Researcher: The target is a DNA-binding transcriptional regulator of the GntR family from Streptosporangium, possibly just one domain of it. The site combines helical surface with nearby loops, and the binder is an antibody Fv, numbered sequentially along each chain.

Target: MTIDPTSHEPRYRQLARLLRERIDAGDYRPGQRLPSEERLEQIYGLGRNAVRDALRILKAEGVVRTVTGSGSYVRGRQEVTMVRVTSGAVIATRMPTAEERQALGLDEGVALFVVERPGQEPEVLAGDRTTLIVE

Starting design: VH: EVQLVESGGGLVQPGGSLRLSCAASEFSVSSYVMSWVRQAPGKGLEWVSVIFVGGKTDYADSVKGRFTISRDSSKNTLYLQMNSLRAEDTAVYYCARLNLYNAIDYWGQGTLVTVSS VL: DIQMTQPPSPLFASVGDRVTITCRASQSIKDDLAWYQQKPGKAPKLLIYKASILQSGVPSRFSGSGSETEFTLTISSLQPDDFATYYCQQTDKTPWTFGQGTKVEIK

Predicted starting complex, target first:
């Protein structure tokens, strides 16, 4: 797989796919730092904005995380919290507001579970670290 | 798993030409930075050339203008066209696949090029 | 061009020894350094990249350290399989130059 300039898919989306494939294949381990933006520009022959857009896609998908001043890293494993859900509960999903994302420390692309139980306030749970068990 | 198999080496007179081939398996040559590295008999390693995923190329000064790196995606093969060969080009030539940090994570077995009268 | 210098060969050692091989760059290469092992008649094998990251499948007795201009490959307890020639390579700027190699031989 390579970047095809004649494709209907923009080059930055192609790059995001290629990097995702390498990460999924285990070429880069969880927690491993990706090459600099400058290195990726050189390797793929793409401009700075295309490389940044590709990394933004990977960040939004939860494949990588960015540490300001340090670079982008393959996302590590998350500890999963088990939450019981019983008859009468209503479960919905939605994307967080910007305020919720900041307050809960959510990476881009992470949705919320909203669990409503009779007589209780809705419980908001991070989708990347929660497993719901129906009992 | 990943394999790189070089061919096309041999004996050639000074001023002659050869084309080296490197057949790749289990990955696409156009998806990785690919390189040639050589080693004269009994000597150390010398980087020769690179082709980046985006297609840009670069060469060691000692071979610039005489050697051309290229690839053919349909045959999954890397090439090194060597023209105006000199005695100092005598070496084992290795095909190399680079990781995203430009380190060589897979090497071929090498093919010997001998430039002699 | 960036020159890479390794100590004179050979380096004599015994099985079980801690072996340290140094590599010096003529200018800063940050941490863009790779180490390779080569045995006679064989292609080189990647051990370490980015100065300190161990390549998959390489025994943990190998480690790398250093930055800028001074780098070290360490074998914590030399094994019979480790008698070989070791090359450093800068991967910062083309031409990606190698050191001349350090051969580790049995004492």
């Amino acid at each position: 797989m390579t970047i095809d300039p004649t494709s209907h898919e923009p080059r930055y989306r192609q790059l995001a796919r290629l990097l995702r494939e390498r990460i999924d294949a285990g070429d880069y381990r969880p927690g491993q730092r990706l090459p600099s933006e400058e290195r990726l520009e050189q390797i793929y022959g793409l401009g700075r904005n295309a490389v940044r857009d590709a990394l933004r896609i990977l960040k939004a998908e939860g494949v990588v995380r960015t540490v300001t001043g340090s670079g982008s890293y393959v996302r590590g494993r998350q500890e999963v919290t088990m939450v019981r859900v019983t008859s009468g509960a209503v479960i919905a999903t939605r994307m967080p507001t910007a305020e919720e994302r900041q307050a809960l420390g959510l990476d881009e692309g992470v949705a919320l579970f909203v669990v409503e139980r009779p007589g209780q306030e809705p419980e908001v749970l991070a989708g990347d670290r929660t497993t719901l068990i129906v009992e | 798993e990943v394999q790189l198999v070089e061919s096309g080496g041999g004996l050639v007179q000074p001023g002659g030409s050869l084309r080296l081939s490197c057949a790749a398996s289990e990955f696409s040559v156009s998806s990785y930075v690919m390189s040639w590295v050589r080693q004269a008999p009994g000597k150390g390693l010398e980087w020769v050339s690179v082709i980046f995923v985006g297609g840009k190329t670069d060469y060691a000064d000692s071979v610039k203008g005489r050697f051309t790196i290229s690839r053919d995606s349909s045959k999954n093969t890397l090439y090194l066209q060597m023209n105006s060969l000199r005695a100092e080009d005598t070496a084992v030539y290795y095909c190399a696949r680079l990781n995203l940090y430009n380190a060589i994570d897979y090497w071929g077995q090498g093919t010997l090029v001998t430039v002699s009268s | 061009d960036i020159q890479m210098t390794q100590p004179p060969s050979p380096l004599f050692a015994s099985v079980g020894d801690r072996v340290t091989i140094t590599c010096r760059a003529s200018q800063s290469i940050k941490d863009d350094l790779a180490w390779y092992q080569q045995k006679p008649g064989k292609a080189p094998k990647l051990l370490i990249y980015k100065a300190s990251i161990l390549q998959s499948g390489v025994p943990s007795r190998f480690s790398g350290s250093g930055s800028e201009t001074e780098f070290t490959l360490t074998i914590s307890s030399l094994q019979p399989d480790d008698f070989a020639t070791y090359y450093c390579q800068q991967t910062d700027k083309t031409p990606w130059t190698f050191g001349q190699g350090t051969k580790v031989e049995i004492k």

Modeller: The structures are predictions, and every change in binding is a computational model's assessment of them, not a measurement.

Researcher: What happens with Y to F at light-chain position 49, a framework residue that hydrogen-bonds to target Q32?

Modeller: It is predicted to be neutral and is not kept. Without the hydroxyl, the ring only grazes Q32, so that bond seems dispensable.

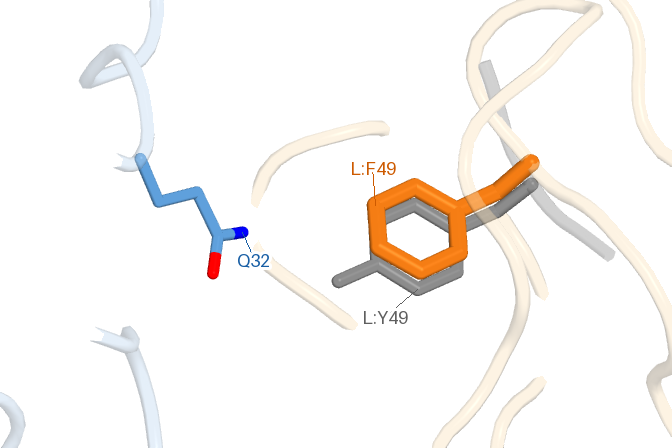
Light-chain Y to F at position 49 beside Q32, with the old side chain gray, the new one orange and target residues blue. In every panel, a dashed line is a polar contact in that particular model; some don't hold up in repeat predictions, and the text doesn't count them.

Researcher: And I to Q at light-chain position 53, in CDR-L2, where isoleucine brushes target R29?

Modeller: The modelled interface is about the same, so isoleucine stays. Glutamine lies loosely against target R29 and Q32, probably too peripheral to matter.

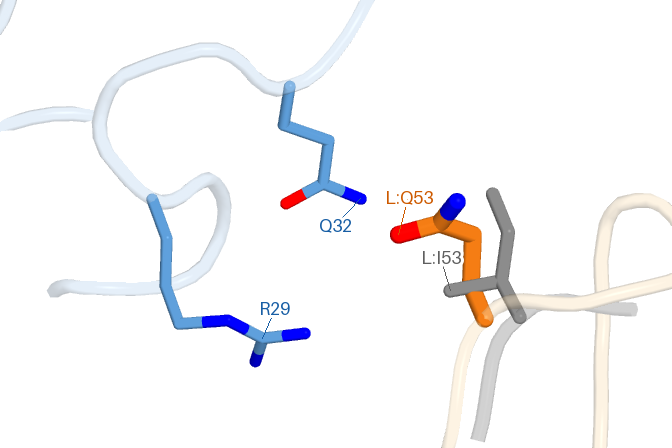
Light-chain I to Q at position 53, with target R29 and Q32.

Researcher: Take Y to T at heavy-chain position 101 with L to Q at light-chain position 54. The CDR-H3 tyrosine rests on target Y28 and P35 and hydrogen-bonds to the R33 backbone. The CDR-L2 leucine skims target R29.

Modeller: The calculation has no real preference, and neither swap is kept. Threonine makes only glancing contact with target Y28 and R39, while the glutamine's backbone hydrogen-bonds to R29. A gain might offset a loss, but the pair cannot establish that.

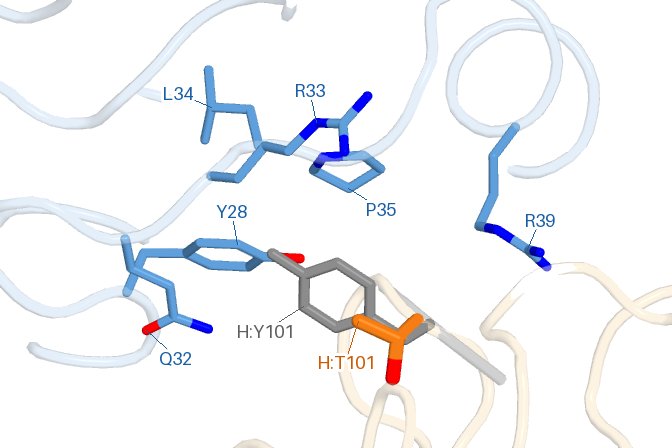
Heavy-chain Y to T at position 101, with target Y28, R33, P35 and R39.

Researcher: What about G to L at heavy-chain position 54? This CDR-H2 glycine forms a backbone-to-backbone hydrogen bond with target I43.

Modeller: The modelled interface deteriorates sharply, and the swap is dropped. No reliable binding arrangement emerges. Such a close backbone approach may leave no room for a side chain, or may need a loop shape that glycine adopts most easily.

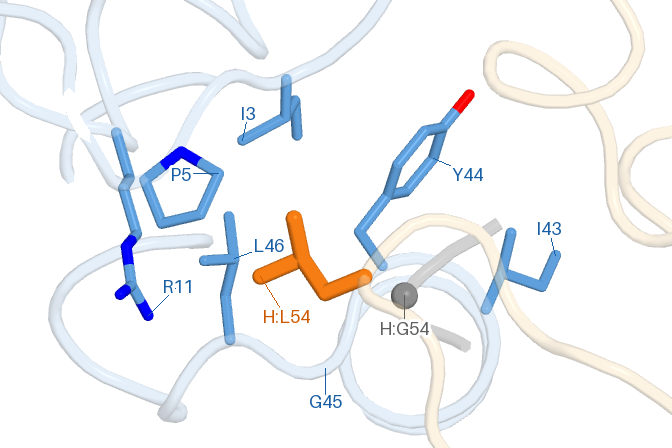
Heavy-chain G to L at position 54, near target I43, Y44, G45 and L46.

Researcher: In CDR-H1, heavy-chain Y32 lies against target R22 and hydrogen-bonds to D27. How does Y to F at position 32 fare?

Modeller: It is computed to make little difference, so tyrosine remains. Phenylalanine loses the D27 bond but still covers R22, suggesting the hydroxyl adds little.

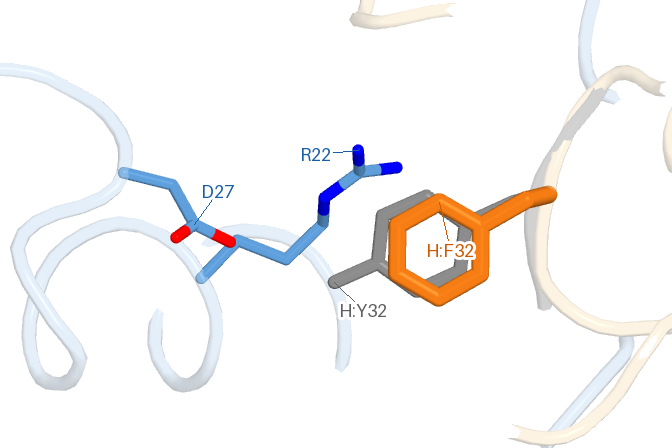
Heavy-chain Y to F at position 32, with target R22 and D27.

Researcher: Consider L to D at heavy-chain position 100 with T to H at light-chain position 91. The CDR-H3 leucine nestles among target R22, Y28, P35, I43 and Y44, its backbone hydrogen-bonding to Y28. The CDR-L3 threonine just reaches target R39.

Modeller: The modelled interface improves, and this variant becomes the best design so far. Aspartate keeps much of the packing, forms a salt bridge with R22 and hydrogen-bonds to Y28 and Y44. The histidine gains a backbone hydrogen bond with R39, and heavy-chain N102 now bonds to target Q42. An arginine and tyrosine hydroxyls plausibly make this pocket a good home for a carboxylate, though neither swap can take sole credit.

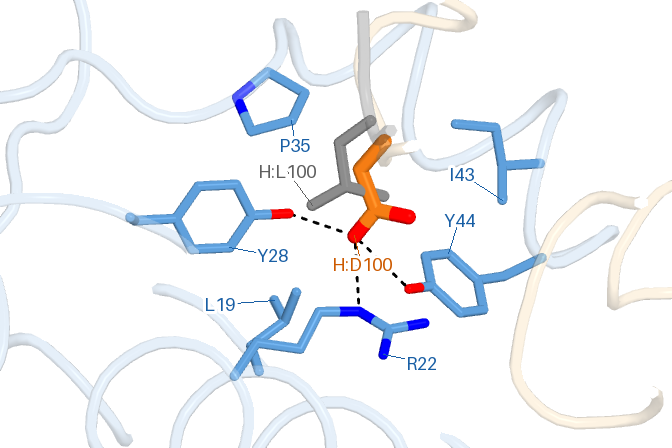
Heavy-chain L to D at position 100, among target R22, Y28, P35, I43 and Y44.

Researcher: On that design, what does S to D at heavy-chain position 31 do? The CDR-H1 serine hydrogen-bonds to the backbone of target M1, and through its own backbone to R22.

Modeller: The predicted effect is neutral, and serine stays. Aspartate keeps those bonds, packs against M1 and also bonds to the backbone of target T2. Extra contacts at a chain end, which is often mobile, may be worth little.

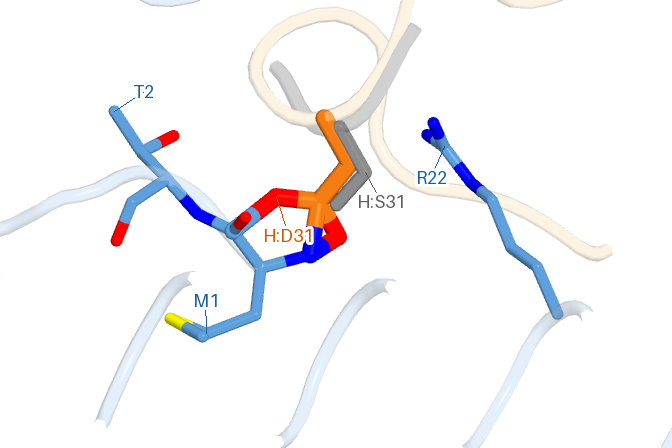
Heavy-chain S to D at position 31, with target M1, T2 and R22.

Researcher: How about Y to M at heavy-chain position 101 with L to I at light-chain position 54? The tyrosine now sits on target Y28, L34 and P35 and hydrogen-bonds to Q32 and the R33 backbone. The leucine's backbone bonds to target R29.

Modeller: That pair is disfavored by the calculation and set aside. Methionine retains only P35, and isoleucine has no lasting contact. Heavy-chain S30 loses its bond to target T2, heavy-chain S31 and Y32 let go of R22, and light-chain K50 approaches the similarly charged target R39. Losing the ring may let the antibody shift, although the swaps are not separated.

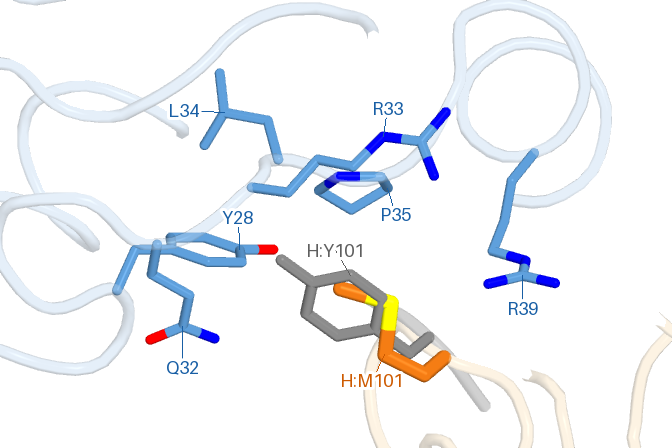
Heavy-chain Y to M at position 101, with target Y28, Q32, R33, L34 and P35.

Researcher: Suppose L to I at light-chain position 54 comes instead with D to W at light-chain position 92, in CDR-L3. The old residues make backbone hydrogen bonds to target R29 and R39, respectively.

Modeller: The modelled interface holds level, and neither is adopted. Both bonds survive, as backbone contacts often can when side chains change. Isoleucine's tolerance here points toward methionine as the trouble in the previous variant.

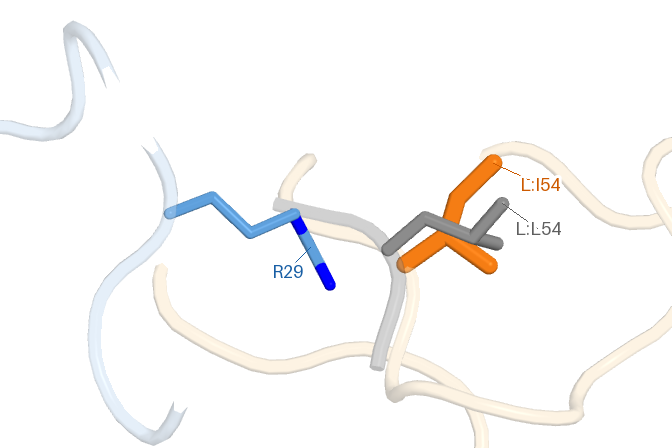
Light-chain L to I at position 54, beside target R29.

Researcher: In CDR-H2, take F to G at heavy-chain position 52 with V to M at position 53. Phenylalanine presses on target Q42 and I43. Valine contacts target I43 and Y44 and pairs its backbone with that of I43.

Modeller: Together they are predicted to be strongly deleterious and are discarded. The antibody finds no convincing placement. Removing the ring could strip away packing, and the longer methionine could crowd the backbone pairing. Either or both may be responsible.

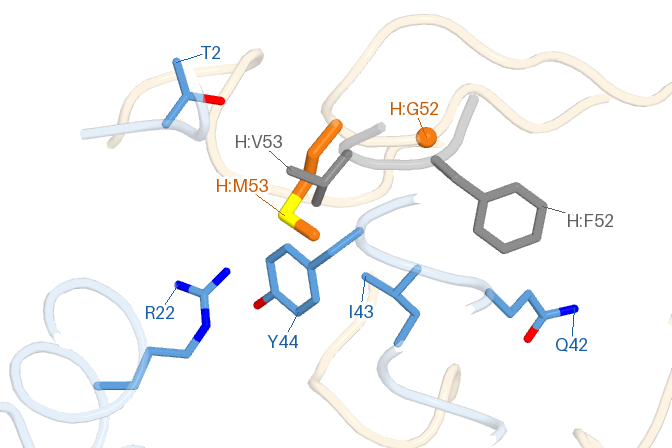
Heavy-chain F to G at position 52 and V to M at position 53, laid onto the earlier design's pose near target Q42, I43 and Y44.

Researcher: And F to Y at heavy-chain position 52 with G to M at position 54, replacing the ring on target Q42 and I43 and the glycine bonded to I43?

Modeller: This is computed to be highly unfavorable, so the loop stays as it is. Again there is no trustworthy pose. The earlier leucine result suggests that replacing glycine is enough to explain it, leaving tyrosine's own effect unknown.

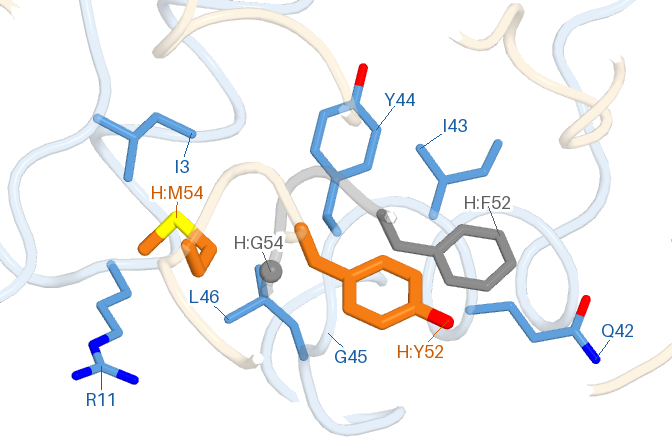
Heavy-chain F to Y at position 52 and G to M at position 54, near target Q42, I43, Y44 and G45.

Researcher: What of D to E at light-chain position 92, whose backbone bonds to target R39?

Modeller: The calculation rates it about equal, and aspartate is retained. The backbone bond persists, as with tryptophan, so the side chain seems to matter little. Light-chain D31 loses a salt bridge to target R33 without evident cost.

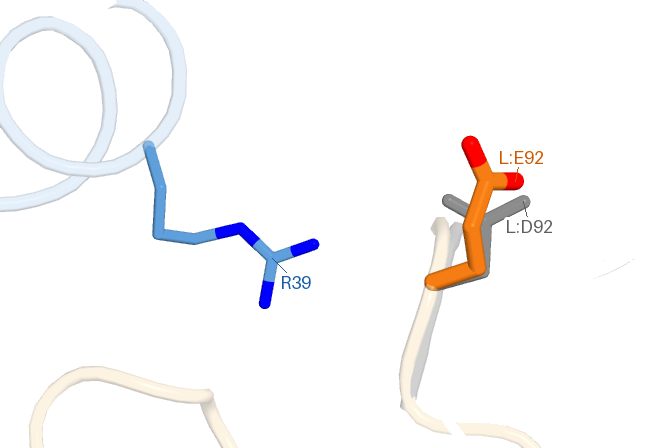
Light-chain D to E at position 92, beside target R39.

Researcher: In CDR-H3, heavy-chain N102 hydrogen-bonds to target Q42. What follows from N to L at position 102?

Modeller: It is predicted to be strongly beneficial, making this the best design so far. Leucine gives up the hydrogen bond and packs against target R39 and I43. Isoleucine and the hydrocarbon stem of arginine probably suit a nonpolar neighbor better than an amide, which is costly to pull out of water.

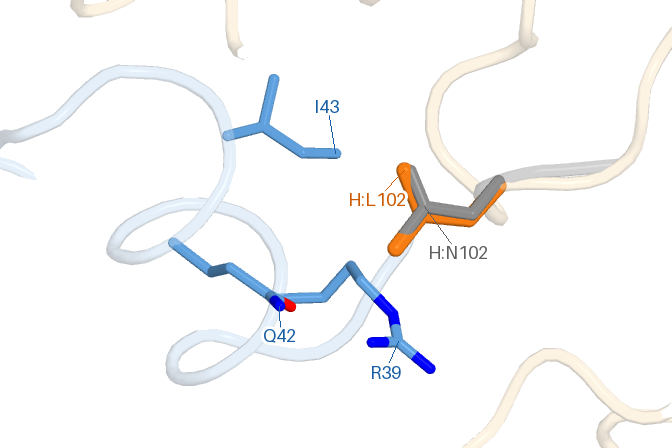
Heavy-chain N to L at position 102, with target R39, Q42 and I43.

Researcher: From there, take S to A at heavy-chain position 30 with L to A at position 102. The CDR-H1 serine touches target T2 and bonds to it through its backbone, while the leucine rests on target R39 and I43.

Modeller: The pair is computed to be neutral and is not carried forward. Heavy-chain A30 keeps the backbone bond, and A102 still meets R39, though both it and heavy-chain D100 lose I43. Leucine's advantage may therefore owe more to replacing the polar amide than to bulk, with the caveat that position 30 also changes.

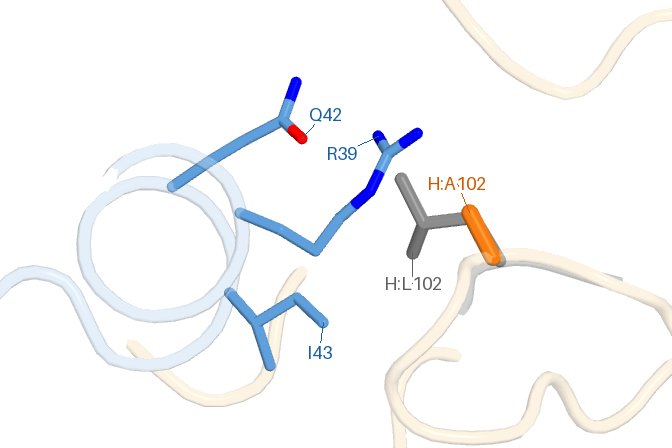
Heavy-chain L to A at position 102, with target R39, Q42 and I43.

Researcher: What about Y to L at heavy-chain position 101 with S to D at light-chain position 56? The tyrosine spans target Y28, L34 and P35 and bonds to Q32 and the R33 backbone. The CDR-L2 serine grazes target R29.

Modeller: The modelled interface deteriorates greatly, and both are rejected. Leucine merely brushes target R39, aspartate makes no stable contact, and heavy-chain S30, S31 and Y32 lose the same contacts as with methionine. Tyrosine may help seat this design, but it always changes alongside another residue, and the contacts do not explain why threonine is tolerated in the starting design.

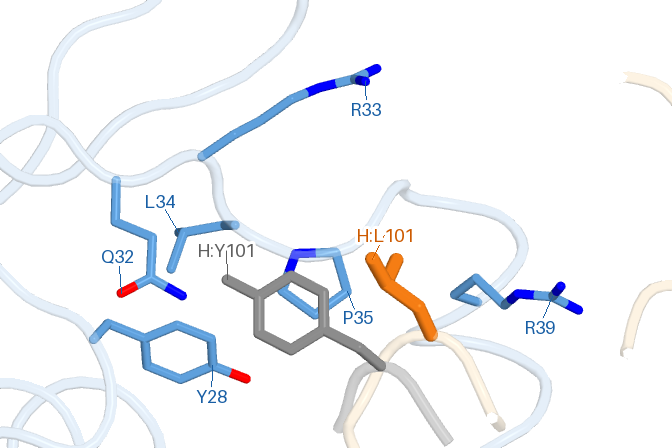
Heavy-chain Y to L at position 101, with target Y28, Q32, R33, P35 and R39.

Researcher: Which design is best overall?

Modeller: The one with L to D at heavy-chain position 100, N to L at heavy-chain position 102 and T to H at light-chain position 91. Its interface is confidently modelled and computed to be far more favorable than the starting one.

Final design: VH: EVQLVESGGGLVQPGGSLRLSCAASEFSVSSYVMSWVRQAPGKGLEWVSVIFVGGKTDYADSVKGRFTISRDSSKNTLYLQMNSLRAEDTAVYYCARLNDYLAIDYWGQGTLVTVSS VL: DIQMTQPPSPLFASVGDRVTITCRASQSIKDDLAWYQQKPGKAPKLLIYKASILQSGVPSRFSGSGSETEFTLTISSLQPDDFATYYCQQHDKTPWTFGQGTKVEIK

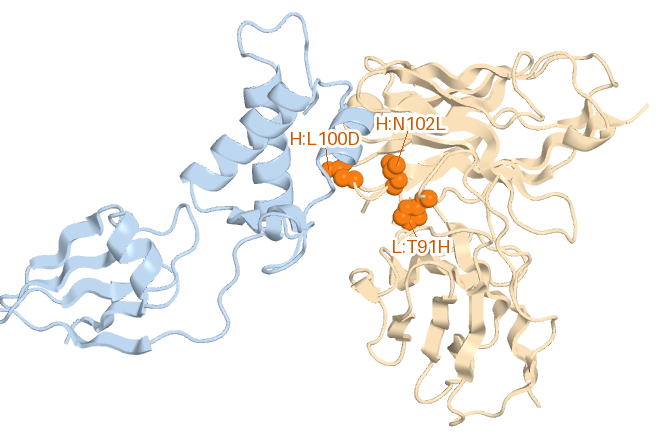
The whole final complex, with the target pale blue, the binder pale orange and side chains that differ from the start as orange spheres.

Researcher: So what does this target want from a binder?

Modeller: The predictions favor an interface carried by the heavy chain. Heavy-chain F52, V53 and G54 fit closely around target I43, and bulk at position 54 is the clearest thing to avoid. At heavy-chain position 100, they favor aspartate facing target R22, Y28 and Y44, at least alongside light-chain H91. Heavy-chain position 102 prefers a nonpolar residue near target R39 and I43, even at the price of a hydrogen bond. Tyrosine is the safest choice at heavy-chain position 101, over target Y28 and P35, where variants with methionine or leucine fare worse. Adding or removing hydrogen bonds at the rim makes little predicted difference.